# Side-chain replacements in a minibinder against a FluMu N-terminal domain protein

The target is a Mu-like prophage FluMu N-terminal domain-containing protein from Hyphomicrobiales, and the sequence used may represent a single domain.

Target sequence: MAQYHVKNEGFLAKAFKVKGGHQVVPAGKSADVLDAKELTEAQIDAFARDKVKVIVKGKAKAEKPRDDDQPKSAAEVLDLADGNFMAFKAAASKVLGDDTPPTKDEIIAALKAKAEA

The site has two parts. One runs from Leu12 to Lys17, largely as a strand, and includes Gly21, His22 and Val24. The other comprises the loop residues Lys37, Leu39 and Thr40 and the helical residues Ala42, Gln43, Ala46, Phe47, Arg49 and Asp50.

The binder is a 78-residue miniprotein with this starting sequence: SPPSIIMRIEAGGHTVYVRAVKEEANWHLSISDENGITIMQVEIAANSDEEVIDMAKSIVRFLVGEVERVVILEKRSN

In silico complex, binder last:
């Protein structure tokens, strides 16, 4: 299930399939549509052409972080640098591999270089 | 002509008609009473004719009461 914020600036009501039935967003109104059946990009685009903005608030929970083979980006690891050094170094080694330097400053420089590449 | 479905729905002691016409990726539904007076017009997203019919039943149940019967009067594919 997905969560949308729907802004209907068109002249026609829109109904969305939700858990338990449907939810109507009347013309000229906005509403959060929670527990909605997922819409395709083509369907969202077709609504947009009718002046209905469908904004994804969240997927059926971020229940599936990508897969475990998707490590944090270098930029995301850099956000950990102000915290626990052992946690920062562990996250950085997943990005940098066997060549992870031993010091915080060297790790930061390597992550910055990787984020720019 | 675009894909369309015309159905008669008996619900809550009433008879209503739903004309669903596909436009691009979405469907336009026009719901009318037995005298041909439009009760509601709405757009929906649906990936199959069955989803259109299911959504029409849900909306009619909300408008006039429990759905007792659905008769498909016309169904055009393409």
């Amino acid at each position: 299930m997905a969560q949308y914020h729907v802004k209907n600036e068109g002249f026609l009501a829109k109904a969305f399939k939700v858990k338990g039935g449907h939810q109507v967003v009347p013309a000229g109104k906005s509403a959060d549509v929670l527990d909605a059946k997922e819409l395709t990009e083509a369907q969202i685009d077709a609504f947009a052409r009718d002046k209905v903005k469908v904004i994804v608030k969240g997927k059926a929970k971020a229940e599936k972080p990508r897969d475990d083979d998707q490590p944090k980006s270098a930029a995301e690891v850099l956000d950990l640098a102000d915290g626990n050094f052992m946690a920062f170094k562990a996250a950085a080694s997943k990005v940098l591999g066997d060549d992870t330097p031993p010091t915080k400053d060297e790790i930061i420089a390597a992550l910055k270089a990787k984020a720019e590449a | 002509s675009p894909p369309s479905i015309i159905m008669r729905i008996e619900a809550g002691g009433h008879t209503v008609y739903v004309r669903a016409v596909k436009e691009e990726a979405n469907w336009h539904l026009s719901i009318s009473d037995e005298n041909g007076i439009t009760i509601m017009q709405v757009e929906i997203a649906a990936n199959s004719d069955e989803e259109v019919i299911d959504m029409a039943k849900s909306i009619v149940r909300f408008l006039v009461g429990e759905v007792e019967r659905v008769v498909i009067l016309e169904k055009r594919s393409n």

Each design makes one replacement in the template, meaning the best binder found up to that point. All structures are computed, and every statement about binding is a prediction drawn from a modelled interface, not a measurement.

## 1. Glu51Gln

Relative to the template, Glu51Gln is predicted to bind worse. Glu51, in the binder's first helix, forms a salt bridge with target Lys37. Glutamine has nearly the same shape but no charge, which suggests that the charge matters. The variant cannot be placed reliably on the target, so its contacts are unknown.

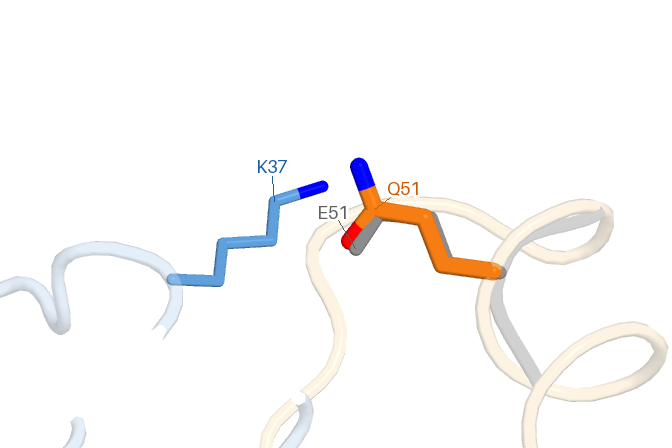
Glu51Gln beside target Lys37, with the old side chain in gray, the new one in orange and target residues in blue. Here and below, any dashes link polar atoms that lie close in one sampled model; the description keeps to bonds found in a majority of the models.

## 2. Glu24Arg

The predicted affinity of the Glu24Arg variant comes out about even with the template's. Binder loop residue Glu24 pairs with target Arg49. The new arginine lies against Arg49 despite their like charges and forms a salt bridge with target Asp50. One ion pair may compensate for the other, or neither may contribute much. Glu24 stays.

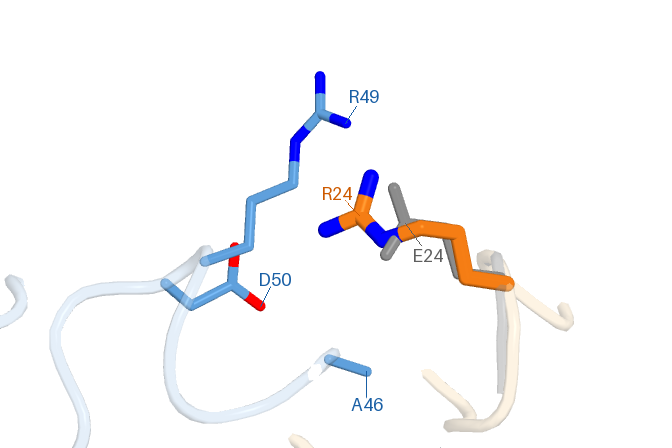
Glu24Arg with target Ala46, Arg49 and Asp50.

## 3. Ala46Lys

Ala46Lys is expected to hurt binding severely. The binder's Ala46 sits in a loop and only grazes target Gln43, and the lysine variant yields no dependable binding geometry. So light a contact does not explain the loss, although the loop may accommodate a long, charged side chain poorly.

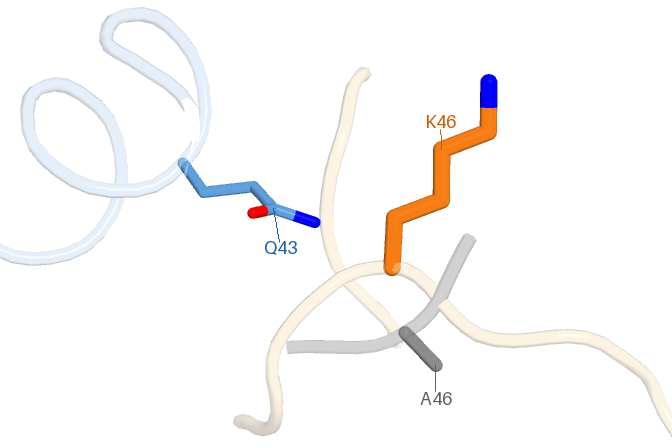
Binder replacement Ala46Lys near target Gln43.

## 4. Val42Thr

The Val42Thr variant is expected to show weaker binding than the template. Val42, on the binder's fourth strand, rests against target Ala13, Lys14 and Ala15. Threonine exchanges a methyl group for a hydroxyl, which is probably costly to bury against this strand. The modelled complex is too uncertain to confirm that reading.

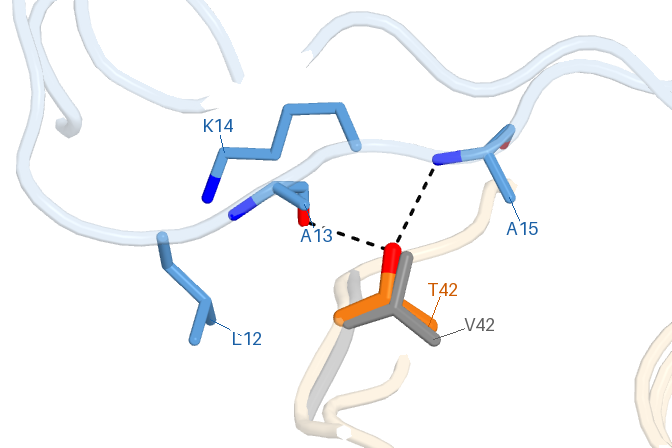
Val42Thr against target Leu12, Ala13, Lys14 and Ala15.

## 5. Ser58Leu

For Ser58Leu, the predicted outcome is a loss of affinity. Ser58, in the binder's first helix, lies against target His22 and hydrogen-bonds to it. Leucine is bulkier and cannot make that side-chain bond. Either difference could be responsible, as no trustworthy placement of the variant emerges.

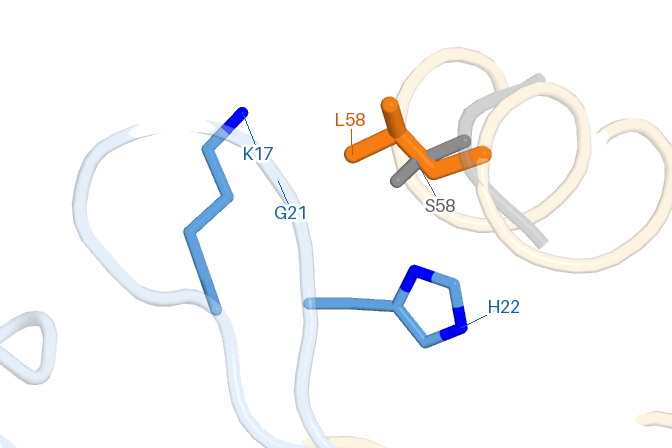
Ser58Leu with target Lys17, Gly21 and His22.

## 6. Ala45Lys

Relative to the template, Ala45Lys makes the computed interaction much weaker. Binder Ala45, in the loop after the fourth strand, fits against target Gln43 and Phe47. A space suited to a methyl group probably cannot take a lysine, though the variant has no well-defined bound arrangement in which to check this. The starting sequence remains the template.

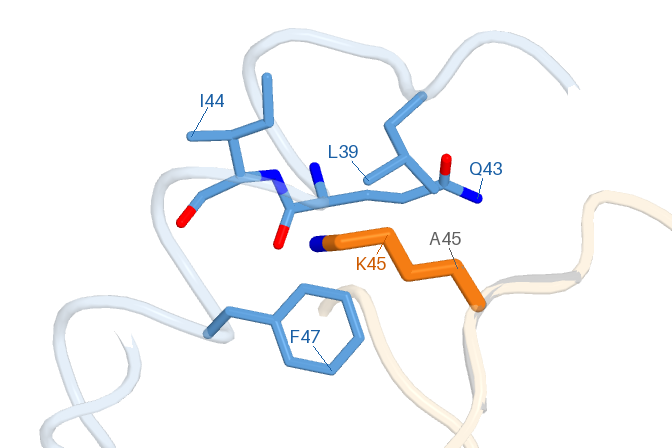
Ala45Lys, superposed on the template's pose, with target Leu39, Gln43, Ile44 and Phe47.

## 7. Phe62Ser

Phe62Ser is predicted to bind better than the template. Phe62, in the binder's first helix, leans on target His22, whereas serine scarcely reaches it. Losing a contact does not by itself explain a gain. One possibility is that the ring crowds a histidine already met by binder Met55, Ser58 and Ile59. This design becomes the template.

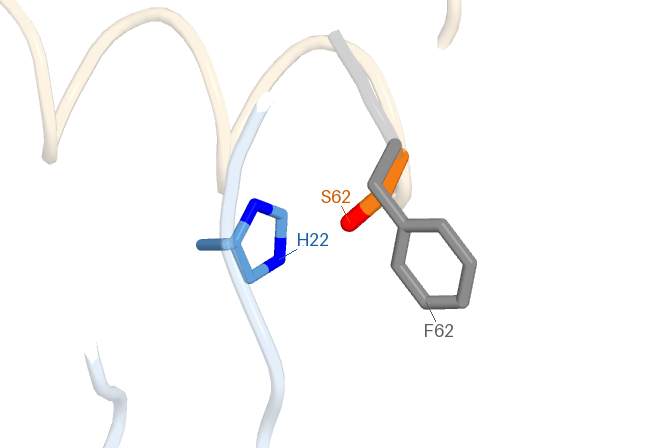
Phe62Ser next to target His22.

## 8. Glu24Arg

Set against the template that now carries Ser62, the computed affinity of Glu24Arg comes out roughly level. The binder's loop again trades its salt bridge with target Arg49 for one with Asp50, while the arginine lies along the like-charged Arg49. Binder Asn26 also gains contact with target Ala46, to no evident benefit. This position appears to accept either charge, and Glu24 is retained.

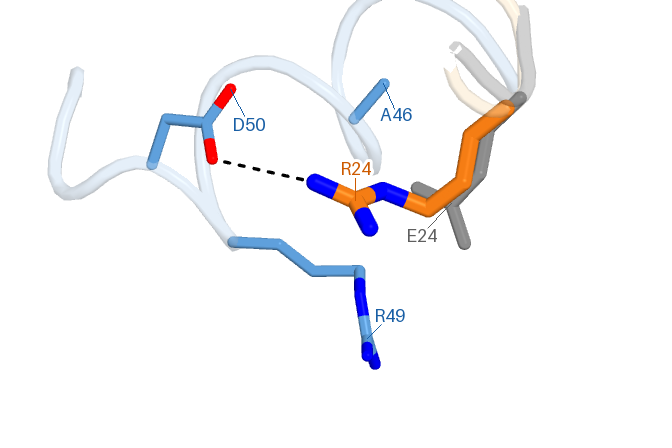
Glu24Arg in the Ser62 background, with target Ala46, Arg49 and Asp50.

## 9. Asn47Asp

Asn47Asp leaves predicted binding essentially unchanged. Binder loop residue Asn47 hydrogen-bonds to target Gln43. Aspartate keeps a bond to Gln43 and adds a salt bridge with target Lys37. That lysine already has binder Glu51 as a partner, which may be why another acid adds little. The replacement is not adopted.

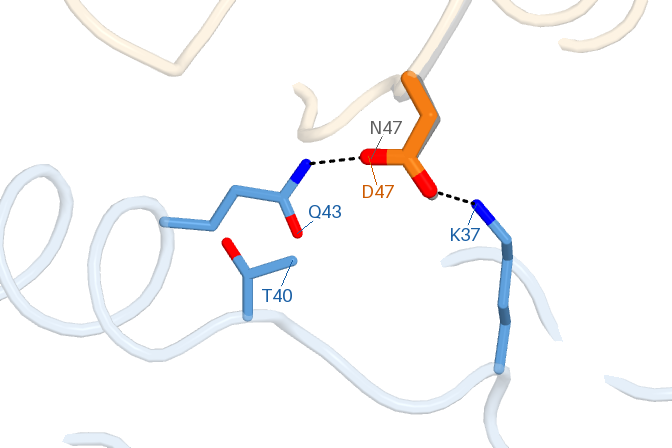
Asn47Asp among target Lys37, Thr40 and Gln43.

## 10. Glu51Val

The Glu51Val variant is expected to bind far more weakly than the template. The salt bridge to target Lys37 disappears, and valine makes no persistent contact with the target. A new ion pair between binder Asp54 and target Lys17 does not make up the difference. As with glutamine, the lost charge is a likely cause, and valine's poor suitability for helices may add to the cost.

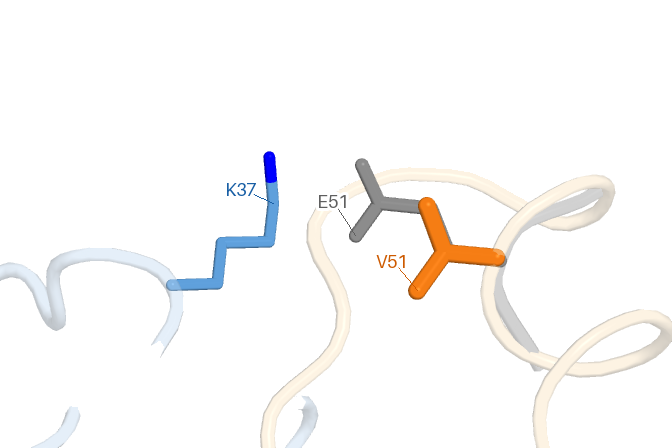
Glu51Val opposite target Lys37.

## 11. Val42Phe

The prediction for Val42Phe is a drop in affinity. Phenylalanine keeps the contact with target Ala13 but gives up Lys14 and Ala15, reaching instead to target Val24. Binder Met40 loses its own contact with Val24. Together with the threonine result, this suggests that the position needs a side chain that is both nonpolar and compact.

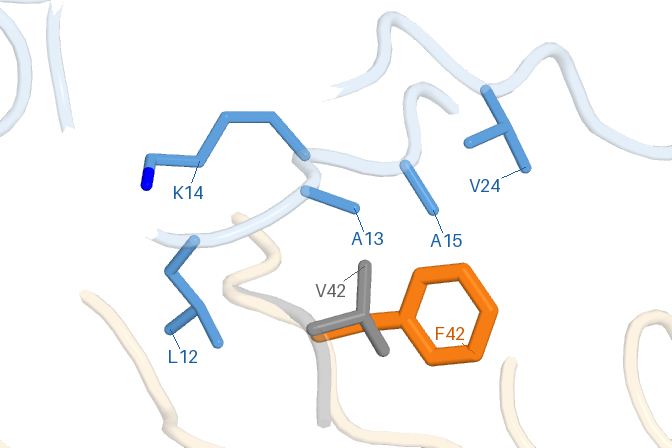
Val42Phe with target Leu12 through Ala15 and Val24.

## 12. Ile59Asn

Ile59Asn weakens the modelled interaction relative to the template. Ile59, in the binder's first helix, presses against target His22. Asparagine still touches the ring and adds a hydrogen bond to it. That bond apparently does not repay the loss of hydrophobic surface or the cost of stripping water from an amide.

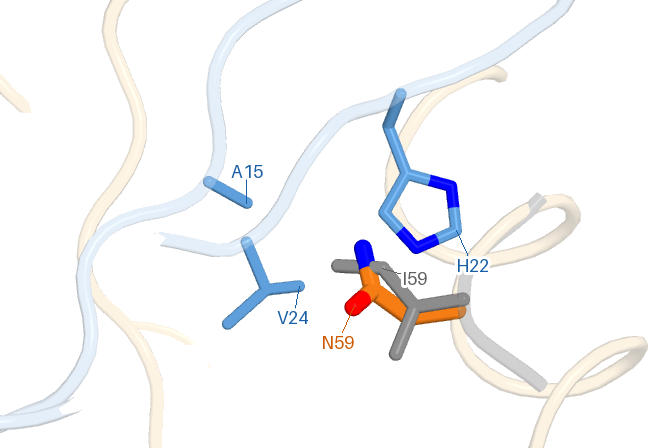
Ile59Asn with target Ala15, His22 and Val24.

## 13. Asn26Leu

Relative to the template, Asn26Leu is predicted to bind better. Asn26, on the binder's third strand, hydrogen-bonds to the backbone of target Gln43 and contacts Gln43 and Phe47. Leucine gives up the bond and settles against target Ala46 and Phe47, a nonpolar patch that plausibly prefers an aliphatic partner. Nearby, binder Glu43 exchanges contact with target Phe47 for contact with Leu12. Leu26 joins Ser62 in the template.

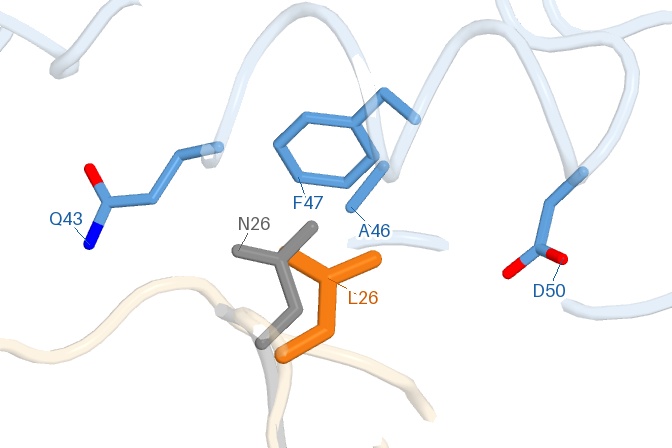
Asn26Leu facing target Gln43, Ala46, Phe47 and Asp50.

## 14. Gln41Glu

The predicted affinity of Gln41Glu comes out about the same as the template's. On the binder's fourth strand, glutamine and glutamate alike only brush target Leu12 and Ala13. The added charge finds no partner on the target, consistent with a peripheral position. Gln41 is kept.

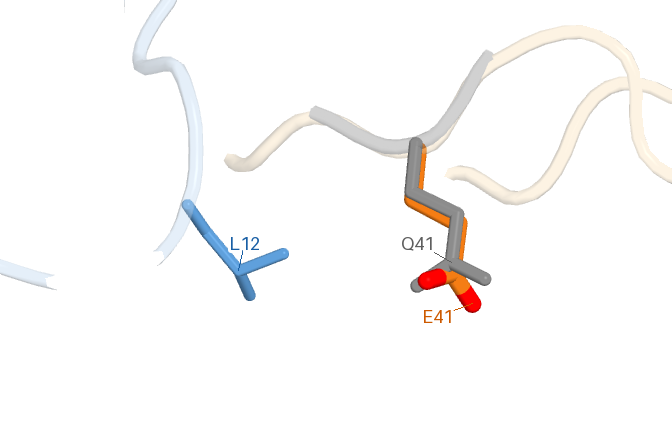
Gln41Glu near target Leu12.

## 15. Glu24Leu

Glu24Leu has no appreciable effect on computed binding. The salt bridge with target Arg49 gives way to simple contact between leucine and that arginine. Since acidic, basic and nonpolar residues perform alike in this binder loop, the original ion pair seems dispensable. The template is unchanged.

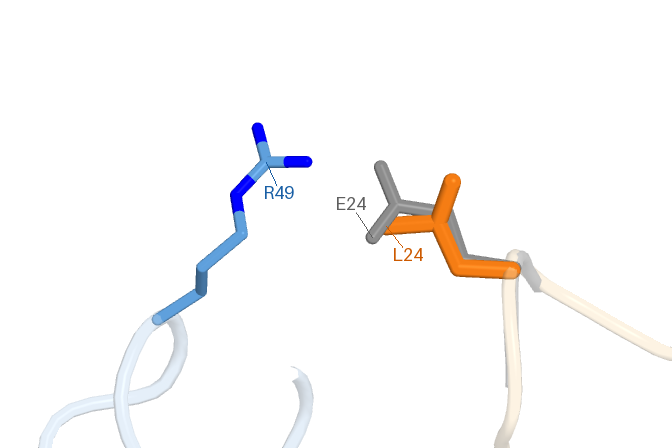
Glu24Leu alongside target Arg49.

## 16. Leu26Tyr

The Leu26Tyr variant is expected to show much weaker binding than the template. Tyrosine retains contact with target Ala46 and reaches target Asp50, to which it hydrogen-bonds, but it no longer meets Phe47. Binder Ala25 also comes away from target Ala42. The ring is probably too large for this spot and disturbs the fit against the target helix.

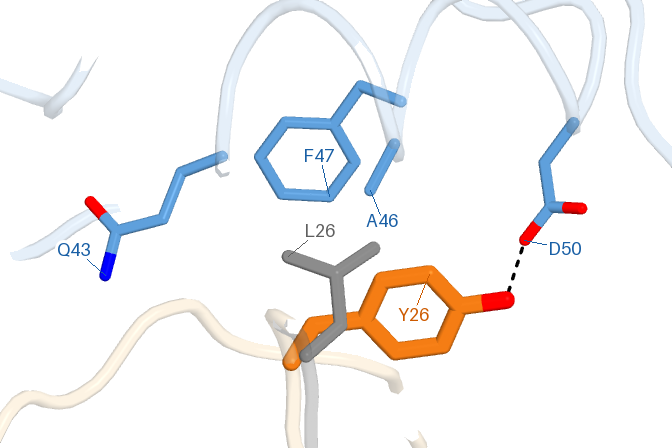
Leu26Tyr with target Gln43, Ala46, Phe47 and Asp50.

## 17. Glu43Met

For Glu43Met, the predicted outcome is a gain of affinity. Binder Glu43, on the fourth strand, forms a salt bridge with target Lys14 but also lies close to the like-charged target Asp50. Methionine removes both interactions while preserving the packing against target Leu12 and Lys14 and the backbone hydrogen bonds to Ala13 and Ala15. Binder Leu26 additionally gains contact with target Gln43. Relief of repulsion and a more hydrophobic contact probably outweigh the lost ion pair. Met43 enters the template.

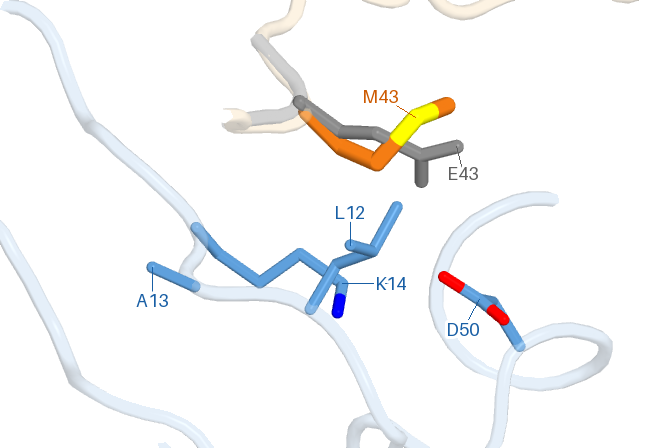
Glu43Met among target Leu12, Ala13, Lys14 and Asp50.

## 18. Glu51Lys

Relative to the template, Glu51Lys makes the predicted interaction weaker. The salt bridge with target Lys37 is replaced by two positive charges in close proximity. Glutamine, valine and lysine all fall short of glutamate, which points to the missing acid as the shared cause. Valine shows the largest drop, so charge is unlikely to be the only factor. Glu51 remains.

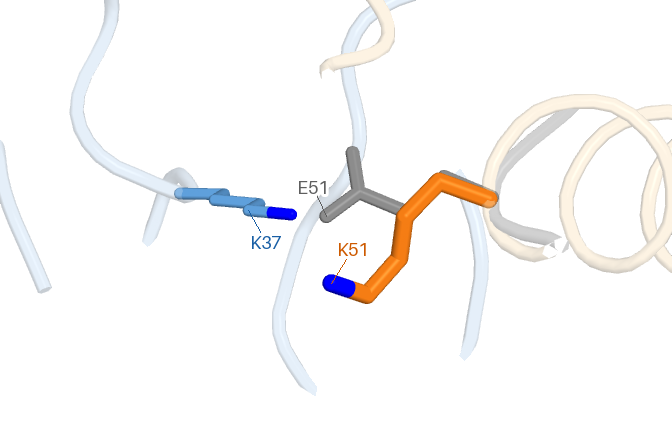
Glu51Lys facing target Lys37.

## The resulting binder

The best design overall is design 17, which carries Asn26Leu, Glu43Met and Phe62Ser. It is predicted to bind far better than the starting binder, and its interface is modelled with confidence.

Final sequence: SPPSIIMRIEAGGHTVYVRAVKEEALWHLSISDENGITIMQVMIAANSDEEVIDMAKSIVRSLVGEVERVVILEKRSN

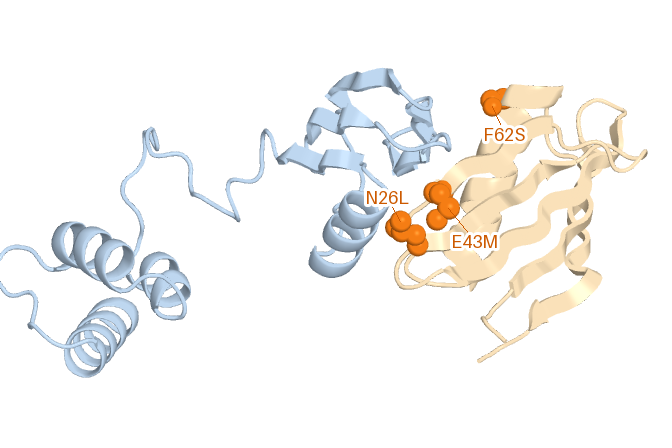
The whole final complex, with the target in pale blue, the binder in pale orange and the side chains that differ from the start as orange spheres.

## What the target asks of a binder

The predictions favor a binder that pairs its backbone with target Ala13 and Ala15 and surrounds that pairing with well-fitted nonpolar side chains. Binder position 42 does best with a compact valine, and position 43 with methionine in place of an acid near target Asp50. Against the target helix, they favor leucine at binder position 26, covering Ala46 and Phe47, and alanine over lysine at binder positions 45 and 46.

Around target His22, the preferred binder residues are a small hydrogen-bonding serine at 58, a hydrophobic isoleucine at 59 and serine over phenylalanine at 62. The salt bridge with the clearest support joins binder Glu51 to target Lys37. Binder positions 24, 41 and 47 tolerate the replacements tried.

The predictions argue against removing the acid at binder position 51, placing large aromatic rings at 26 or 42, adding bulk at 45, 46 or 58, and introducing polar groups at 42 or 59. An extra hydrogen bond or salt bridge does not in itself improve predicted binding here, and close nonpolar packing can be worth giving one up.